Editing a nanobody against ribonuclease HII

Target, bacterial ribonuclease HII: MNNKNKQHKHNCKFIVGIDEAGRGPLAGPVCVGAVGTKLKNKDEKLKILEGIKDSKKLSAKKREEWFKVLRENPEFECHHIFVSNEAIDKFGIRKAVIFGAEKVLEKFSRQPDLVLLDGSLYAPGKYNQETIIKGDEKIPLIAAGSIVAKVSRDRVMINMHQKYPEYCFNEHKGYGTKKHFEKIIKHGFCEIHRKTFCGSVVSLAKNG

Starting nanobody: EVQLVESGGGLVQAGGSLRLSCVASGITLSIWYVAWYRQPPGNERDWVATIFSGKTDYADSVKGRFTVSRDNAKNTLYLQMNSLEPEDTATYYCWDLQEDIWGQGTLVTVSS

In silico complex, binder last:
């Protein structure tokens, strides 16, 4: 950080954008991703984030490129946390994601002045926060969080494919695709399947 | 600072044994999912062994020769490697899935 940037950042706030990846899959953990940086306010637009889009609207190659920018630029602090399929089954996906948001915020080197969250996410009440409907489309820092979450989760599912190759997790990332259903019917469930999400698959196996 | 540090690698002759350690600092090793991976020279990382909610599991290539374990009091993950073969030559990494952190790796070289 040079002296000129220090001078301009004196009245900045440390603001964190948060999103999750993997709420809907039949297998694997959910990931909560978060990116923090110094901004004047929540509406400040950083040139380095120009063109950033939510993770769903980017190719895998483009997501990896943004992930590298975010991780390598010292102006950004990036964190993510995984919450297990077992916790999802025990407590439900909503509580799992809220727990993930709490844990990922604890990883930051300083308490955020403001937390911006996508959709229906909430942080613990001690944080100054705003939840923004379609925040990953509207707020670049939330979009950055979505990229961190998505890239991190995709990498984990590719790793899981090495242990559980019969399910093709490297392709569908645990989502309920036709291929994933076919593999569940053929091989049964593995240890990382979300048993509480798989009721419809059990019905299909009985009828098919 | 949160980190995983592997140690115990080195040069060993085929048929020999090594015990690798992975010490976590700044976090408690997840009880959910911790694993060993290895990266042979010029290749991708391969899964080796996992402790998943207290259950151990191994890649076919190491089953019967390697044993994964943990010592929660020392916040340490272990990999006991017996009957080593030249194809076991790799950099070995530990991984904590919940925190999604990898160690720096420890090199194991098995000579014929």
């Amino acid at each position: 950080m040079n002296n000129k940037n220090k001078q301009h950042k004196h009245n900045c706030k440390f603001i964190v954008g948060i999103d999750e990846a993997g709420r809907g899959p039949l297998a694997g953990p959910v990931c909560v991703g978060a990116v923090g940086t110094k901004l004047k306010n929540k509406d400040e637009k950083l040139k380095i984030l120009e063109g950033i889009k939510d993770s769903k609207k980017l190719s895998a190659k483009k997501r990896e490129e943004w992930f590298k920018v975010l991780r390598e630029n010292p102006e950004f602090e990036c964190h993510h946390i995984f919450v297990s399929n077992e916790a999802i089954d025990k407590f439900g996906i909503r509580k799992a994601v809220i727990f993930g948001a709490e844990k990922v915020l604890e990883k930051f080197s300083r308490q955020p002045d403001l937390v911006l969250l996508d959709g229906s996410l909430y942080a613990p009440g001690k944080y100054n926060q705003e939840t923004i409907i379609k925040g990953d489309e509207k707020i670049p820092l939330i979009a950055a969080g979505s990229i961190v979450a998505k890239v991190s989760r995709d990498r984990v599912m590719i790793n899981m494919h090495q242990k559980y190759p019969e399910y093709c997790f490297n392709e569908h990332k645990g989502y309920g695709t036709k291929k994933h259903f076919e593999k569940i019917i053929k091989h049964g469930f593995c240890e990382i399947h979300r048993k509480t999400f798989c009721g419809s698959v059990v019905s299909l196996a009985k009828n098919g | 600072e949160v980190q995983l540090v592997e140690s115990g690698g080195g040069l060993v002759q085929a048929g020999g044994s090594l015990r690798l350690s992975c010490v976590a600092s700044g976090i408690t090793l997840s009880i959910w999912y911790v694993a060993w991976y290895r990266q042979p020279p010029g290749n991708e990382r391969d899964w080796v062994a996992t402790i998943f909610s207290g259950k151990t599991d191994y890649a076919d290539s190491v089953k019967g020769r390697f044993t994964v374990s943990r010592d929660n009091a020392k916040n340490t993950l272990y990999l006991q490697m017996n009957s080593l073969e030249p194809e076991d030559t790799a950099t070995y990494y530990c991984w904590d899935l919940q925190e999604d952190i990898w160690g720096q790796g420890t090199l194991v070289t098995v000579s014929s």

The target site spans a strand (His80 to Phe82), helical residues including Glu86, Lys107 and Arg155 to Lys163, and loop residues Pro29, Ser84 and Glu191. Numbering is sequential along each chain. Edited residues are the binder's; their contact partners are the target's. Each trial edits the template, the best design so far.

None of these binders has been made or tested; all structures and binding effects are predictions.

1. Thr50 grazes Lys163, Ser53 hydrogen-bonds to Glu86, and Leu97 in CDR3 rests against Phe82 and Val156. Briefly: what do Thr50→Ser, Ser53→Thr and Leu97→Phe do to binding? Prediction: They impair it. The variant has no reliable placement, so contacts cannot explain the loss.

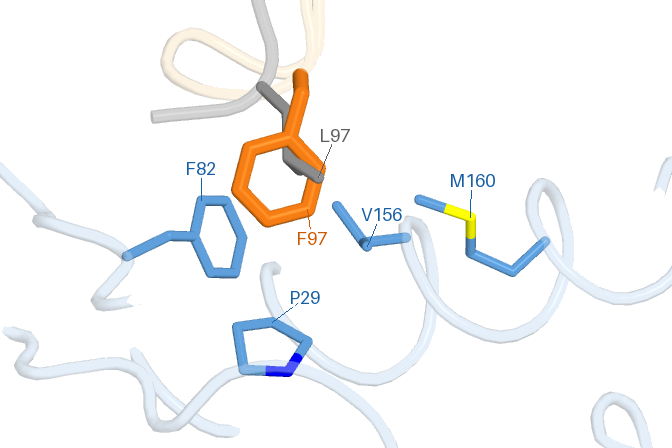
Leu97→Phe near Pro29, Phe82, Val156 and Met160, with the old side chain gray, the new one orange and target residues blue. In every panel, a dashed line is a polar contact in that particular model; the discussion ignores those that don't recur across predictions.

2. Phe52 in CDR2 lies against Glu86 and Glu191, while Asp57 and Glu99 form salt bridges with Lys163 and Lys107. How do Phe52→Trp, Asp57→Phe and Glu99→Leu compare with the template? Prediction: The variant probably underperforms it. Its pose is uncertain, but removing both lysines' acidic partners is a plausible cause.

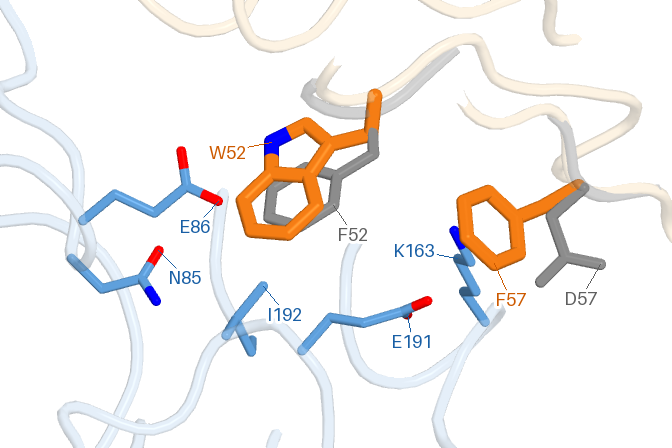
Phe52→Trp and Asp57→Phe overlaid on the template's pose, near Glu86, Lys163 and Glu191.

3. Tyr33 in CDR1 contacts Met160, Ser53 bonds to Glu86, and Leu97 meets Phe82 and Val156. How do Tyr33→Val, Ser53→Thr and Leu97→Pro affect binding? Prediction: Negatively. No clear complex emerges. Valine may fall short of Met160, or proline may distort CDR3.

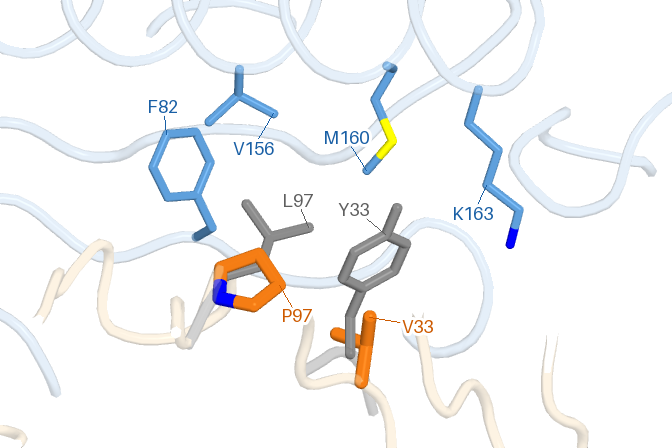
Leu97→Pro and Tyr33→Val overlaid on the template's pose, near Phe82, Val156 and Met160.

4. Trp32 covers Pro29 and Phe82 to Ser84, Phe52 meets Glu86 and Glu191, and Leu97 meets Phe82 and Val156. How do Trp32→Tyr, Phe52→His and Leu97→Met change affinity? Prediction: They probably raise it, and this variant becomes the template. Tyr32 keeps the Ser84 contact and hydrogen-bonds to Asn85, His52 only brushes the glutamates and Ile192, and Met97 retains leucine's partners. More polar rings may suit this polar edge, though no edit is isolated.

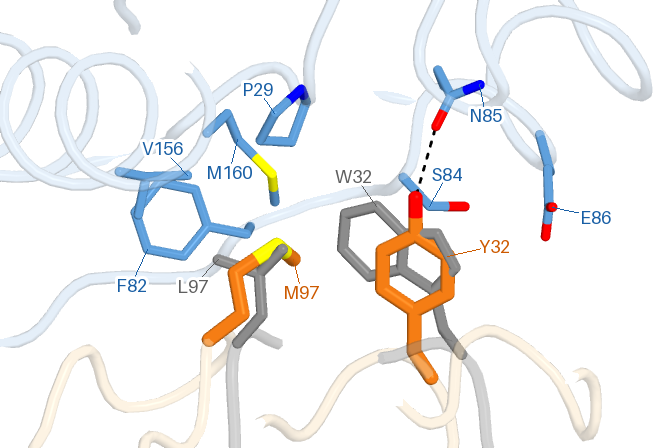
Trp32→Tyr and Leu97→Met near Phe82, Ser84, Asn85 and Val156.

5. Tyr33 touches Met160, and Asp57 pairs with Lys163 while sitting near the like-charged Glu191. Would Tyr33→Trp with Asp57→Gln be preferred over the template? Prediction: No, the template binds far better. The variant cannot be placed reliably. Losing the salt bridge may outweigh any relief from repulsion, or tryptophan may crowd Met160.

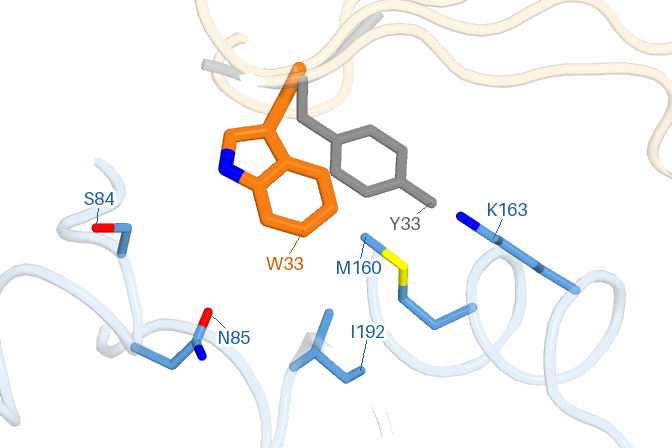
Tyr33→Trp overlaid on the template's pose, near Met160, Lys163 and Ile192.

6. Lys55 has no lasting contact, and Glu99 pairs with Lys107. If we make Lys55→Asn and Glu99→Gln, do we lose affinity? Prediction: Yes, it falls sharply. The binding geometry is unresolved. Glutamine keeps glutamate's shape without its charge, suggesting that the salt bridge matters, although Lys55→Asn could contribute.

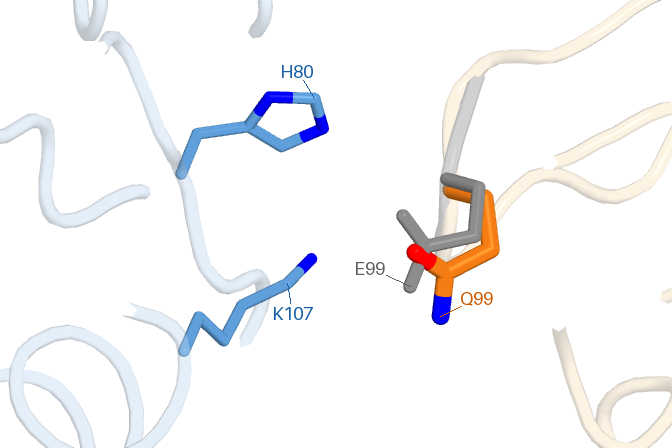
Glu99→Gln overlaid on the template's pose, near His80 and Lys107.

7. Tyr33 meets Met160, and Met97 meets Phe82 and Val156. Gln98 lies along Ile81 and Phe82, hydrogen-bonding to His80 and the Phe82 backbone. Briefly: what do Tyr33→Glu, Met97→Trp and Gln98→Glu do to binding? Prediction: They impair it severely. No trustworthy pose results. Two new charges beside largely nonpolar surface may be costly.

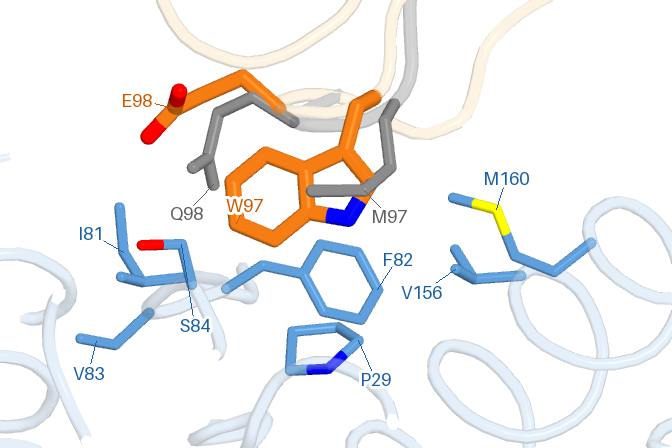
Met97→Trp and Gln98→Glu overlaid on the template's pose, near Ile81, Phe82 and Val156.

8. Ile31 has no steady partner, His52 skims Glu86, Glu191 and Ile192, and Asp100 skims His80, Ser152, Arg155 and Asn159. How do Ile31→Ser, His52→Thr and Asp100→Gln compare with the template? Prediction: The variant probably underperforms it by a wide margin. Its placement is uncertain, and the faint original contacts explain little, though removing a charge near Arg155 may hurt.

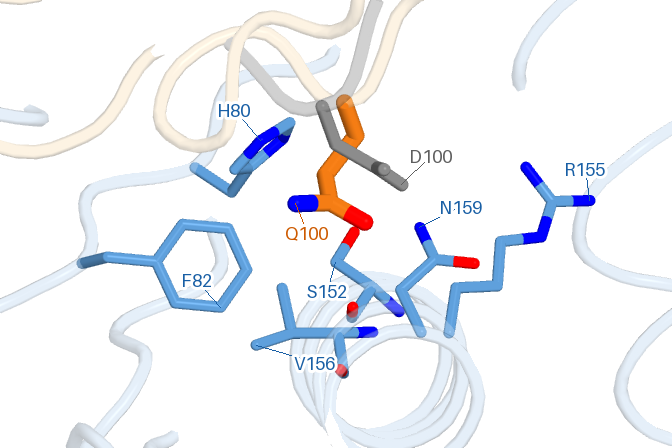
Asp100→Gln near His80, Ser152, Arg155 and Asn159.

9. Ser53 now only grazes Glu86, while Trp95 in CDR3 leans on Val156 and Asn159. How do Ser53→Arg and Trp95→Ile affect binding? Prediction: Negatively, and strongly so. No dependable complex forms in the model. Isoleucine may be too small to replace tryptophan's broad face against the helix.

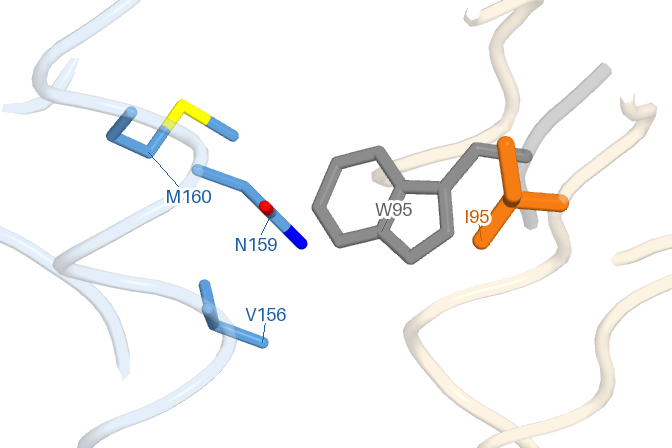
Trp95→Ile near Val156, Asn159 and Met160.

10. Tyr33 contacts Met160, Asp57 pairs with Lys163, and Gln98 bonds to the target strand. How do Tyr33→Met, Asp57→Tyr and Gln98→Val change affinity? Prediction: They probably lower it greatly. The pose is unclear. The Lys163 salt bridge is again a suspect, but three contact residues change together.

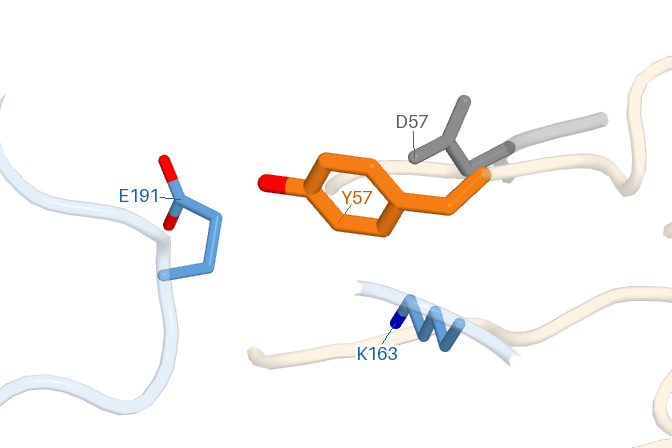
Asp57→Tyr near Lys163 and Glu191.

11. Tyr33 touches Met160, Ser53 brushes Glu86, and Met97 lies against Phe82 and Val156. Would Tyr33→Arg, Ser53→Asn and Met97→Phe be preferred over the template? Prediction: No, the template binds much better. The variant finds no convincing position. Every replacement of Tyr33 has accompanied a loss, hinting that its ring fits Met160 particularly well.

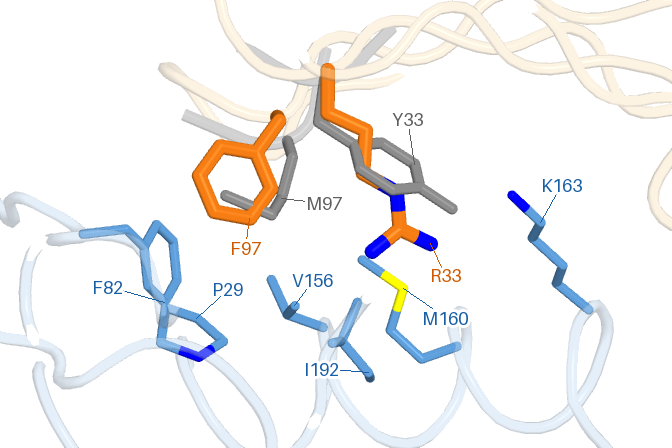
Met97→Phe and Tyr33→Arg overlaid on the template's pose, near Phe82, Val156 and Met160.

12. Tyr32 rests on Ser84 and bonds to Asn85, while Glu99 pairs with Lys107. If we make Tyr32→Phe and Glu99→Asp, do we lose affinity? Prediction: Yes, it drops steeply. The arrangement is uncertain. Phenylalanine lacks the hydrogen-bonding hydroxyl, and aspartate may be too short to reach Lys107.

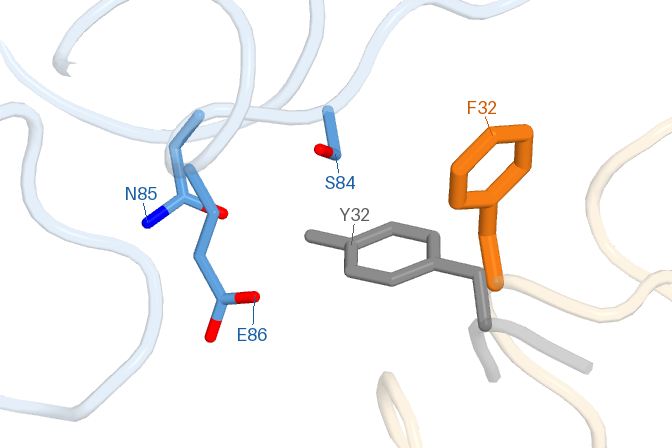
Tyr32→Phe near Ser84, Asn85 and Glu86.

13. Tyr32 engages Ser84 and Asn85, Met97 contacts Phe82 and Val156, and Glu99 pairs with Lys107. Briefly: what do Tyr32→Gln, Met97→Ile and Glu99→Thr do to binding? Prediction: They impair it greatly. No firm pose emerges. Losing the tyrosine ring or the salt bridge could each be responsible.

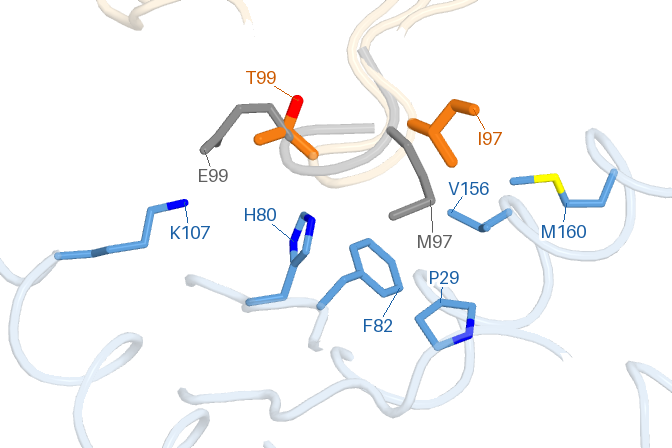
Met97→Ile and Glu99→Thr overlaid on the template's pose, near Phe82, Lys107 and Val156.

14. Ile31 has no steady partner, Thr50 grazes Lys163, and Asp100 lightly touches Arg155 and its surroundings. How do Ile31→Ser, Thr50→Ser and Asp100→Glu compare with the template? Prediction: The variant probably outperforms it by far and becomes the template. Ser31 remains free, Ser50 hydrogen-bonds to Lys163, and Glu100 lies against Arg155 in a salt bridge, presumably helped by its extra length. Both serine edits also appear in earlier losses, so an edit's companions matter.

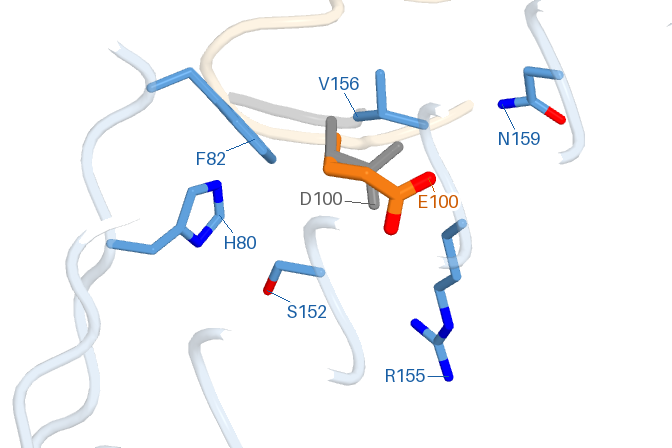
Asp100→Glu near Phe82, Arg155 and Asn159.

15. In this template, Ser53 has no lasting contact and Met97 touches Val156. How do Ser53→Arg and Met97→Tyr affect binding? Prediction: Positively, and both are kept. Arg53 forms a salt bridge with Glu86, and Tyr97 spreads across Pro29, Phe82, Val156 and Met160, although binder His52 no longer nestles against Glu191. Matching charge and wider nonpolar coverage may both help. Arg53's presence here suggests that Trp95→Ile drove the loss in trial 9, though the templates differ.

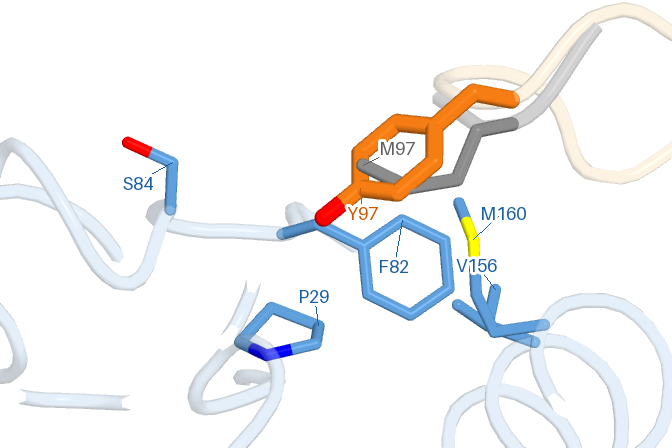
Met97→Tyr near Pro29, Phe82, Val156 and Met160.

The trial 15 design is best overall, with a confidently modelled interface and far better predicted binding than the start: EVQLVESGGGLVQAGGSLRLSCVASGITLSSYYVAWYRQPPGNERDWVASIHRGKTDYADSVKGRFTVSRDNAKNTLYLQMNSLEPEDTATYYCWDYQEEIWGQGTLVTVSS

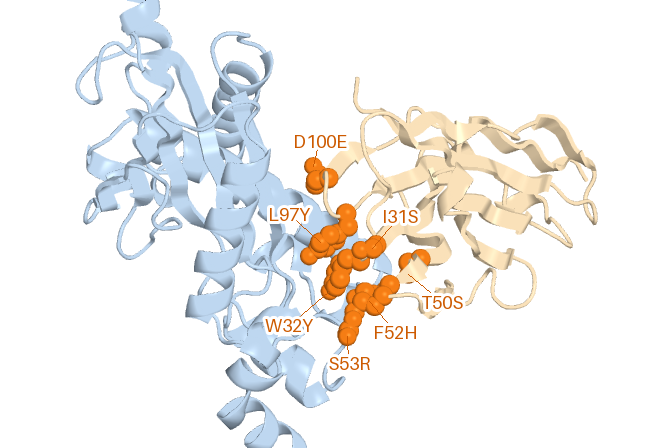
The final complex, with target pale blue, binder pale orange and side chains differing from the start as orange spheres.

The predictions favor aromatic binder residues Tyr33, Trp95 and Tyr97 over the target's nonpolar patch of Pro29, Phe82, Val156 and Met160. Binder Gln98 hydrogen-bonds along the target strand, and framework residues Tyr37, Trp47 and Trp102 cover the helix around Asn159 to Lys163.

Around this core, they favor complementary charges with enough reach: binder Asp57, Glu99 and Glu100 for target Lys163, Lys107 and Arg155, and binder Arg53 and Lys55 for target Glu86 and Glu191. Polar binder residues Tyr32, Ser50 and His52 add hydrogen bonds.

They disfavor replacing binder Tyr33, shrinking Trp95, removing Tyr32's hydroxyl, neutralizing the acids at 57, 99 or 100, and shortening Glu99. Because every trial combines edits, each single-position preference remains an inference.